Substitutions in a minibinder against a Hyphomonas DUF1579 domain-containing protein

The target is a DUF1579 domain-containing protein from Hyphomonas.

Target sequence: MITRLLGTYTGTGTWFEDSGRTCRYVISQTITRTPDGFRFAFHHTFENDDPEVDAVFDMVWSTGPLFLLKAGGTELGRGYVLDGFCHYTVELPGNLVEVSCLKTETGLKVWGSASRNKAGHAIAWTETLTG

Starting binder sequence: DDDFDRLFDLLEDIFLDLGVSSFPLLVIMLFVMFADDGSQFKFRVRNGDDLYRFKIKRDGGTITLTVESNNDDDDEIYTFELR

Predicted complex (target, then binder):
């Protein structure tokens, strides 16, 4: 199931805040197989003065198309992969993160959001990647 | 669990003071949260002419944040210990 998503991708994204702020960013990303699941690794460069970000997330297969995101032994997120589509959620303090990723003819389309309770900012983003 | 809440709050306060946007902060926090024990992360934040270097280190139940500025005569190192 994950095979269609594996690869090396480059492209751009845009994030939005509920404050009205927005910014474009450049992305390089790889999706690779691991013994227990798969790995997202990416780099973001923002068009404003925000810091560049490198990140790596390991997803661990559970049952069938389902996978988990764990911190140590604690499950903090879960998702699934079905025929070129991947979706997952992560629970953070006061925040629910949702991400969707779709294999397209030319690469990947990604979109996500982070919802906050009344004390914080809501964020959404979209990304278009080629690979 | 309590360590992540405190780190999230502290980084948000610091990043807001430095003008860093919520999305990069979110990505950094997700990465730190899912990092293996013994992992260390470094990133840089530019604020005007100042350059700040951040180091986040996870060691068991302790998370340490170190912030250095290399843009004045006095390098400042802050260490936070969360349990």
């Amino acid at each position: 199931m994950i095979t269609r998503l594996l690869g090396t991708y480059t492209g751009t994204g845009t994030w939005f805040e509920d404050s009205g702020r927005t910014c474009r960013y450049v992305i390089s990303q790889t999706i690779t197989r691991t013994p227990d699941g798969f790995r997202f690794a990416f780099h973001h460069t923002f068009e404003n003065d925000d810091p560049e970000v490198d990140a790596v997330f390991d997803m661990v297969w559970s049952t069938g198309p389902l996978f988990l995101l764990k911190a140590g032994g604690t499950e903090l997120g879960r998702g699934y992969v079905l025929d070129g589509f991947c979706h997952y959620t992560v629970e953070l303090p006061g925040n629910l993160v949702e991400v969707s990723c779709l294999k397209t003819e030319t690469g990947l389309k990604v979109w996500g959001s982070a919802s906050r309770n009344k004390a914080g900012h809501a964020i959404a983003w979209t990304e278009t990647l080629t690979g | 669990d309590d360590d992540f809440d405190r780190l999230f709050d502290l980084l948000e306060d610091i990043f807001l003071d430095l003008g860093v946007s919520s999305f990069p902060l979110l990505v950094i926090m997700l990465f730190v949260m899912f990092a293996d024990d013994g992992s260390q992360f470094k990133f840089r934040v530019r604020n005007g002419d100042d350059l700040y270097r951040f180091k986040i280190k996870r060691d068991g139940g302790t998370i340490t944040l170190t912030v250095e500025s290399n843009n004045d005569d006095d390098d400042e190192i802050y260490t936070f210990e969360l349990r």

All structures and changes in binding described here come from computation, not from measurement.

Per the model, F8I/L26R probably impairs recognition of the target severely. In the starting design, L26 in the binder's second helix rests against target I123 and W125, while F8 in the first helix only grazes target L92. The mutant cannot be placed reliably on the target. A charged arginine seems ill suited to the nonpolar site of L26, although its effect cannot be separated from that of F8I.

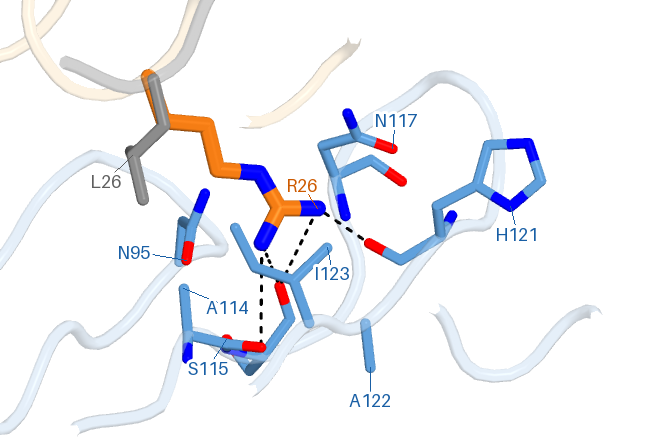
L26R near target N95, A114, N117 and I123, with the old side chain in gray, the new one in orange and target residues in blue. The close-ups each come from a single predicted structure, whose polar contacts are dashed; the description keeps to bonds found in a majority of the models.

Next to the running best, still the starting design, the R46K variant is predicted to bind equally well. The substitution keeps a positive charge in the binder's first strand, and neither side chain engages the target consistently. Elsewhere, binder L16 gains contact with target A119 and binder S22 hydrogen-bonds to target N117, with no evident benefit.

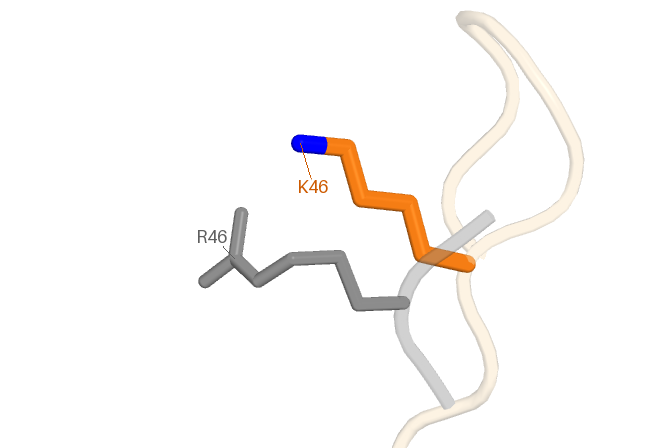
R46K, with no target residue near enough to be drawn.

With L26M present, the binder's hold on the target is expected to stay about the same. Methionine keeps leucine's contacts with target I123 and W125 and also reaches V97, and the bond from binder S22 to target N117 appears again. A flexible, nonpolar side chain apparently fits this site as well as leucine does, but no better.

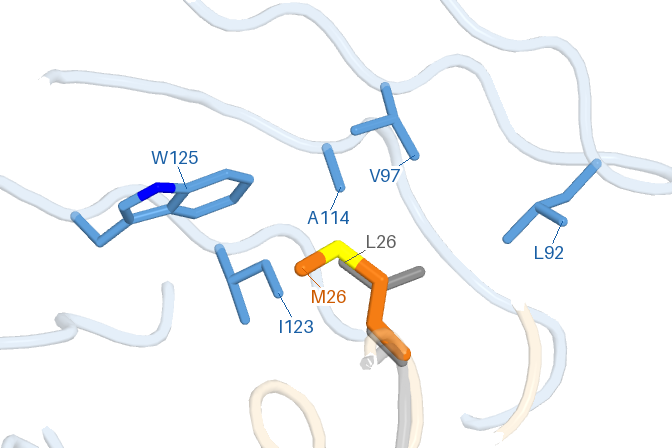
L26M with target L92, V97, A114, I123 and W125.

In the model, L30I probably leaves recognition of the target intact. L30, in the binder's second helix, lies against target F57, V90 and L92. Isoleucine keeps F57 and L92 and trades V90 for V97, suggesting that this hydrophobic patch accepts either shape of side chain.

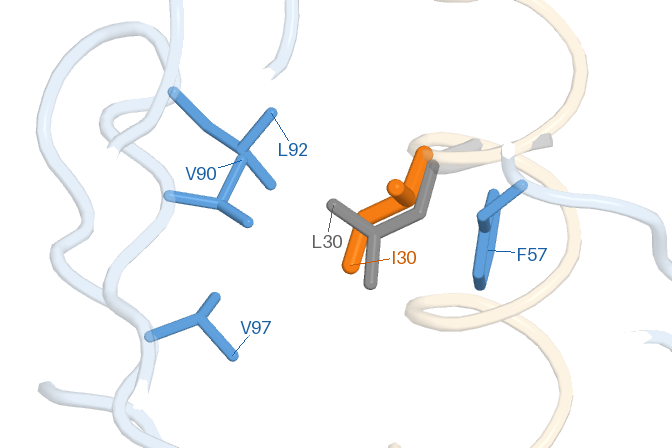
L30I with target F57, V90, L92 and V97.

Compared with the running best, the V45I variant has about the same predicted binding. Both valine and isoleucine touch target P51 from the binder's first strand, so the added carbon finds no new partner. Binder E12 and D13 pick up contacts with target K118, and binder S22 with target N117, without shifting the outcome.

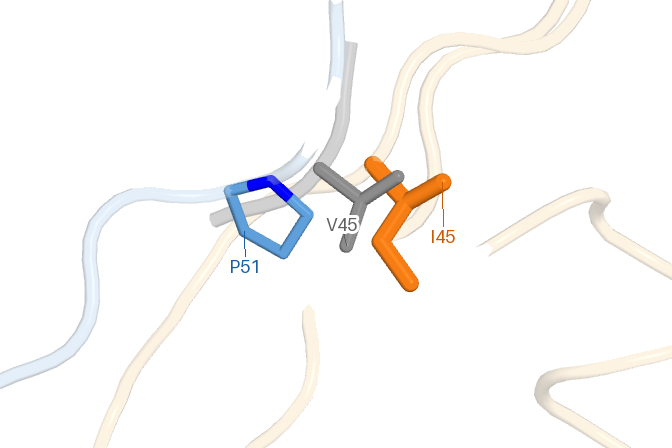
V45I beside target P51.

Provided V27Y is present, the binder's grip is predicted to loosen. V27, in the second helix, sits against target F42 and V53, and tyrosine keeps both while adding H44. Binder L26 gains target A114, but binder F31 loses target A55. The large ring may displace the helix where valine fits compactly, so the added contact brings no advantage.

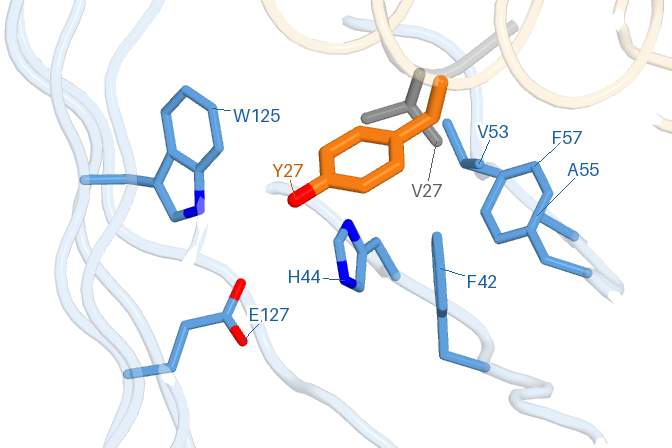
V27Y among target F42, H44, V53, A55 and F57.

According to the model, S21T probably impairs recognition. S21, in the loop leading into the binder's second helix, touches target W15 and hydrogen-bonds to target R21 and D50, with its backbone also bonding to D50. The mutant has no dependable bound arrangement. Threonine retains the hydroxyl, so its extra methyl group may crowd the site or disturb the loop's geometry.

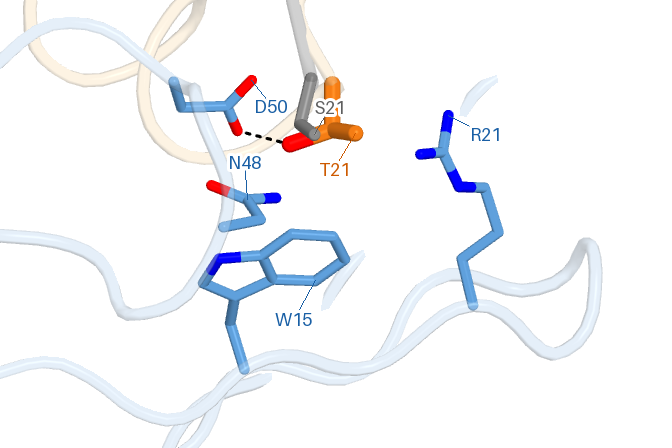
S21T with target W15, R21, N48 and D50.

Next to the running best, the L30G/F34Y variant is computed to bind worse. The model cannot settle on how it docks. Glycine removes the side chain that covers target F57, V90 and L92, and tends to destabilize helices. F34, further along the same helix, occupies a largely nonpolar site formed by target F57, L69, K70, A71, L76 and V90, where tyrosine's hydroxyl may be hard to accommodate. Either substitution could account for the loss.

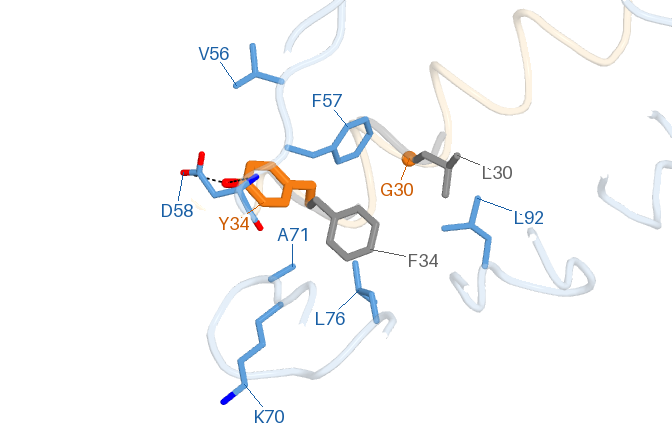
L30G/F34Y with target F57, K70, A71, L76 and L92.

With F23Y/P24V in place, the predicted hold on the target remains much the same. F23, near the start of the binder's second helix, nestles among target W15, Y25, H44, F46, I123 and W125. Tyrosine preserves these contacts and adds hydrogen bonds to Y25 and H44. Valine keeps proline's contacts with target F46 and D50 and adds P51, while binder S22 settles against target E17. The new bonds may only repay the cost of burying a hydroxyl, or be offset by the loss of proline.

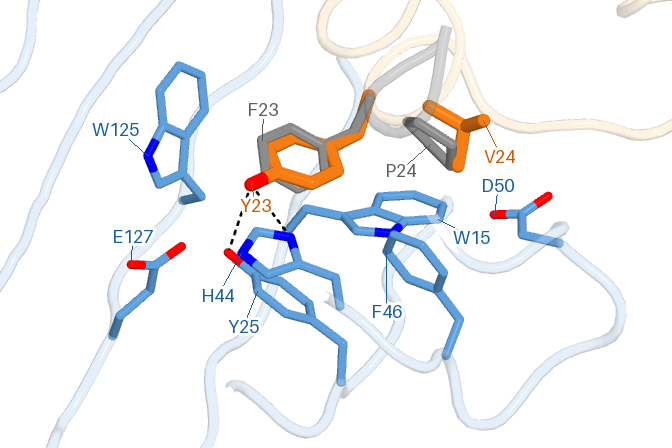
F23Y/P24V with target W15, Y25, H44, F46, D50 and W125.

Per the model, L26F/F34E probably causes a large loss of recognition. No reliable complex emerges. Glutamate puts a negative charge into the hydrophobic site around target F57, L69 and L76, a plausible cause. Phenylalanine may also be too bulky where binder L26 meets target I123 and W125, and the pair leaves the two effects unresolved.

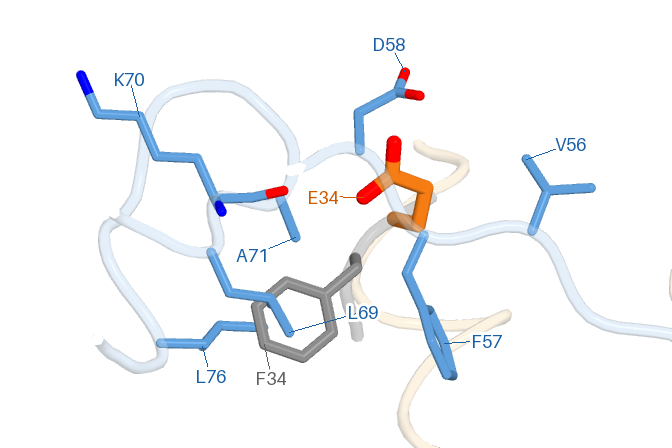
F34E with target F57, D58, L69, K70, A71 and L76.

Relative to the running best, the L26N/I28L variant is expected to bind less well. Its position on the target is uncertain. Asparagine offers a polar amide to the nonpolar faces of target I123 and W125, while leucine reshapes the second-helix side chain that touches target V53. The first substitution is chemically the more drastic, but neither is tested alone.

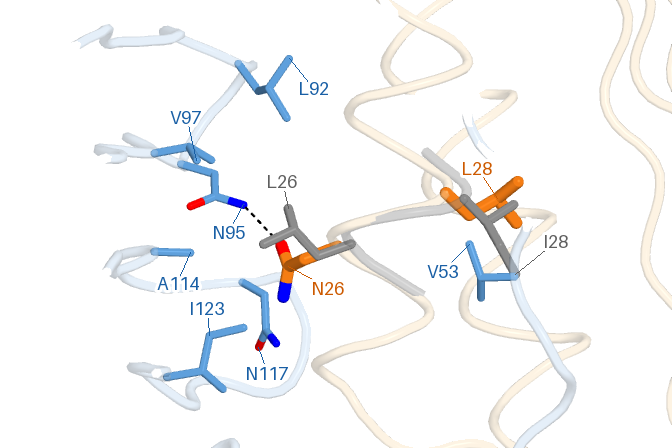
L26N/I28L with target V53, L92, V97, A114 and I123.

Provided V20T is present, the binder's hold should weaken, according to the model. V20 lies in the loop before the second helix and touches target P51, as does threonine, while binder F31 loses contact with target A55. A hydroxyl may suit the proline ring less well than a methyl group does, but the contacts do not clearly explain the decline.

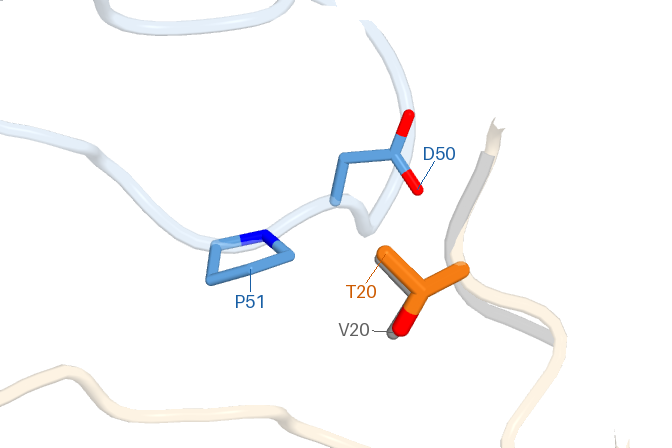
V20T beside target D50 and P51.

The model indicates that F23Q/I28V probably impairs recognition greatly. The mutant finds no convincing placement. Glutamine removes the ring that fills the aromatic pocket lined by target W15, Y25, H44, F46 and W125, and valine shortens the side chain facing target V53. Since the tyrosine-bearing mutant is tolerated, losing the ring at binder position 23 is the likelier cause, though I28V may contribute.

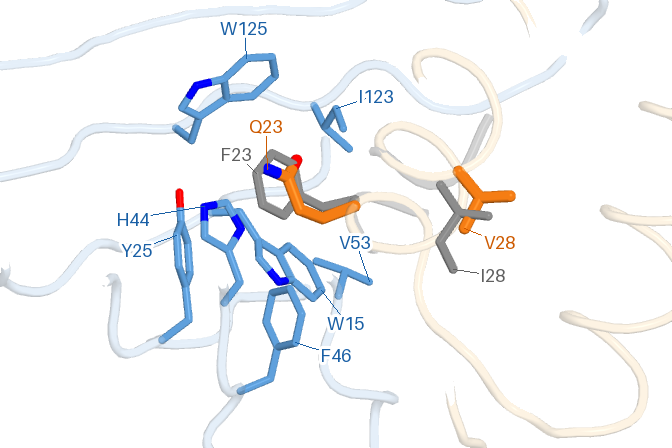
F23Q/I28V with target W15, Y25, H44, F46, V53 and W125.

Next to the running best, the L26I/F34Y variant shows poorer predicted binding. Isoleucine only brushes target L92, N95, V97, A114 and I123, losing leucine's firm contact with I123 and W125. Tyrosine keeps target F57, L69 and K70 but gives up A71, L76 and V90. Both sites appear sensitive to shape as well as polarity. Both mutants containing F34Y fare worse, but each carries another substitution.

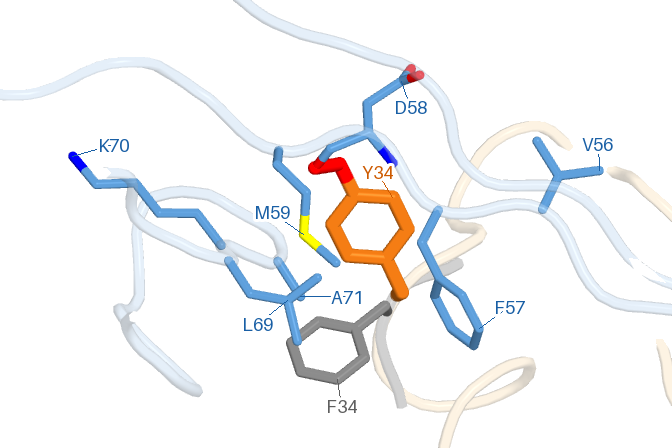
F34Y with target V56, F57, D58, L69, K70 and A71.

With S21Y present, the binder's grip is predicted to loosen sharply. The model gives no trustworthy arrangement for the complex. A large ring replaces the serine that bonds to target R21 and D50 beside W15. Together with the threonine result, this suggests that the site needs a very small polar side chain and that a hydroxyl alone is insufficient.

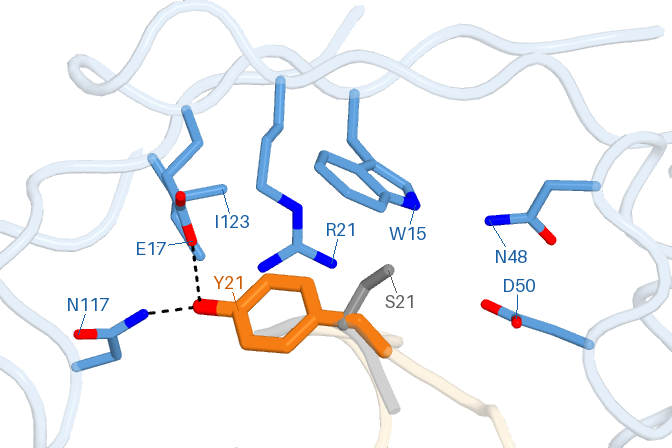
S21Y with target W15, E17, R21, N48 and D50.

Per the model, D5K probably enhances recognition of the target. D5, in the binder's first helix, makes only glancing contact with target P93, and lysine has no persistent partner, so direct contacts do not explain the gain. Reversing a charge may ease repulsion within this acidic helix or with acidic groups on the target. D5K is carried forward as the running best.

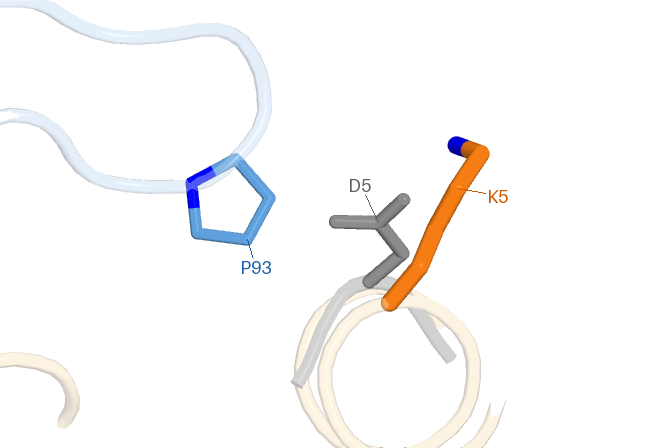
D5K near target P93.

Next to this new running best, the F43Y variant is predicted to bind about equally well. F43, in the binder's first strand, rests on target P51, whereas tyrosine only skims E52. Binder K5 gains target P93 and binder F31 gains target D54 and V56, while binder F41 loses target V53. These shifts seem to balance, and the substitution is not retained.

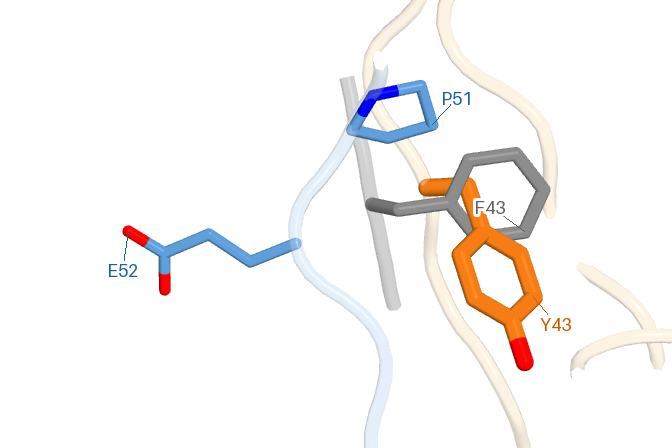
F43Y with target P51 and E52.

Provided M29K/F31A is present, the binder's hold is expected to tighten. Both positions lie in the second helix. M29 hardly reaches target L92, but lysine lays its aliphatic stem against L92 and hydrogen-bonds to target N95. F31 only grazes target D54 and A55 in the running best, whereas alanine sits directly against A55, perhaps letting the helix seat more closely. Binder K5 and L26 gain target P93 and A114, respectively. Lost are the salt bridge from binder D9 to target K118 and the contacts of binder F34 with target F57 and binder F41 with target V53. Neither substitution can be credited alone, and both join D5K in the running best.

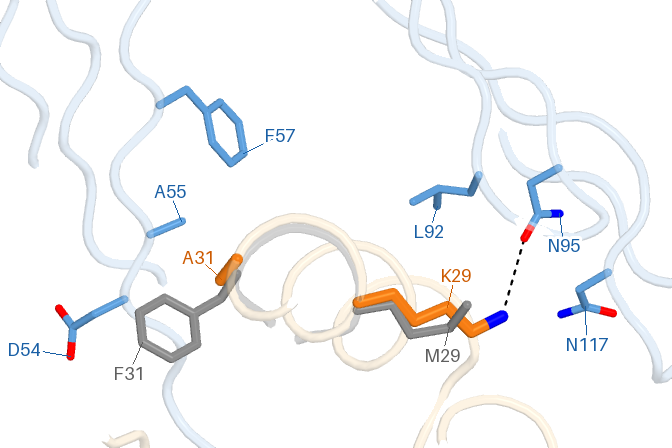
M29K/F31A with target D54, A55, F57, L92 and N95.

Per the model, F43Y added to D5K/M29K/F31A probably enhances recognition. In this background, phenylalanine makes only marginal contact with target P51 and E52, and tyrosine rests firmly on P51. Binder L26 gains target V97 and binder F34 recovers target F57, while binder S22 loses target I123. The same substitution is neutral with D5K alone, so its benefit appears to depend on how the rest of the binder is seated. F43Y is carried forward.

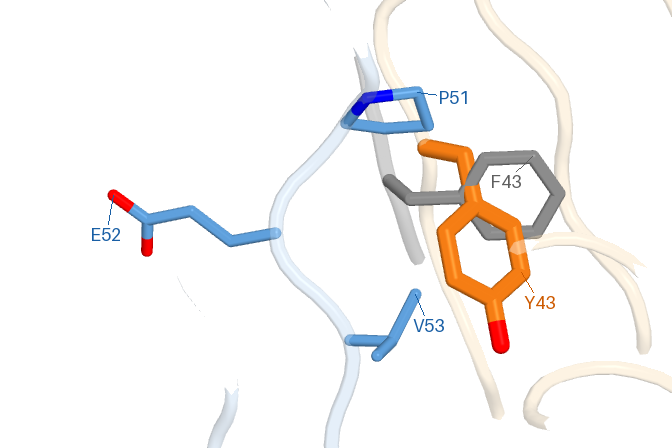
F43Y with target P51, E52 and V53.

The best design overall is D5K/M29K/F31A/F43Y. It is predicted to bind far better than the starting design, and its interface is modelled with confidence.

Final binder sequence: DDDFKRLFDLLEDIFLDLGVSSFPLLVIKLAVMFADDGSQFKYRVRNGDDLYRFKIKRDGGTITLTVESNNDDDDEIYTFELR

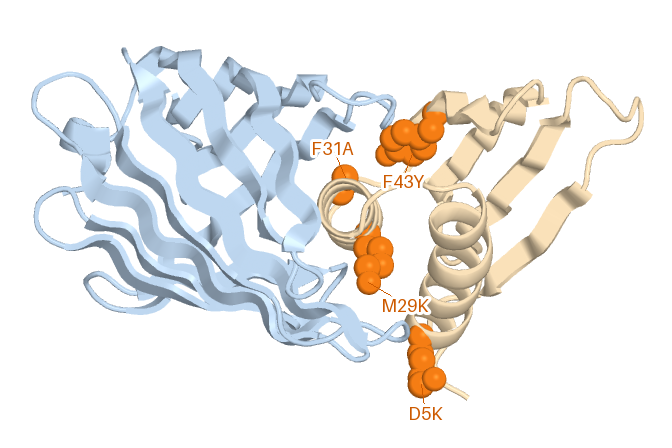
The final complex, with the target in pale blue, the binder in pale orange and side chains that differ from the start as orange spheres.

Taken together, the predictions favor a binder that lays a largely hydrophobic helix across the target's strands. That helix carries an aromatic ring at position 23, in the pocket around target W15, Y25, H44, F46 and W125, and phenylalanine at position 34, against target F57, L69, A71, L76 and V90. Between them, the model prefers leucine or methionine at 26 against target I123 and W125, compact valine at 27 against target F42 and V53, and leucine or isoleucine at 30 against target F57 and L92. In the preceding loop, it favors serine at 21, bonded to target D50, and valine at 20, beside target P51.

The predicted gains come from the margins of this core: lysine at binder position 5, lysine at 29 reaching target N95 together with alanine at 31 facing target A55, and, once those are present, tyrosine at 43 on target P51. Acidic residues of the binder's first helix also engage target K118. Binder D36 remains close to the like-charged target D58, a possible liability that is untested.

The predictions argue against enlarging binder S21, placing a bulky ring at 27 or making position 20 polar. With less certainty, because the evidence comes from paired substitutions, they also disfavor charged or polar side chains at 26 and 34, isoleucine or phenylalanine at 26, glycine at 30 and loss of the ring at 23.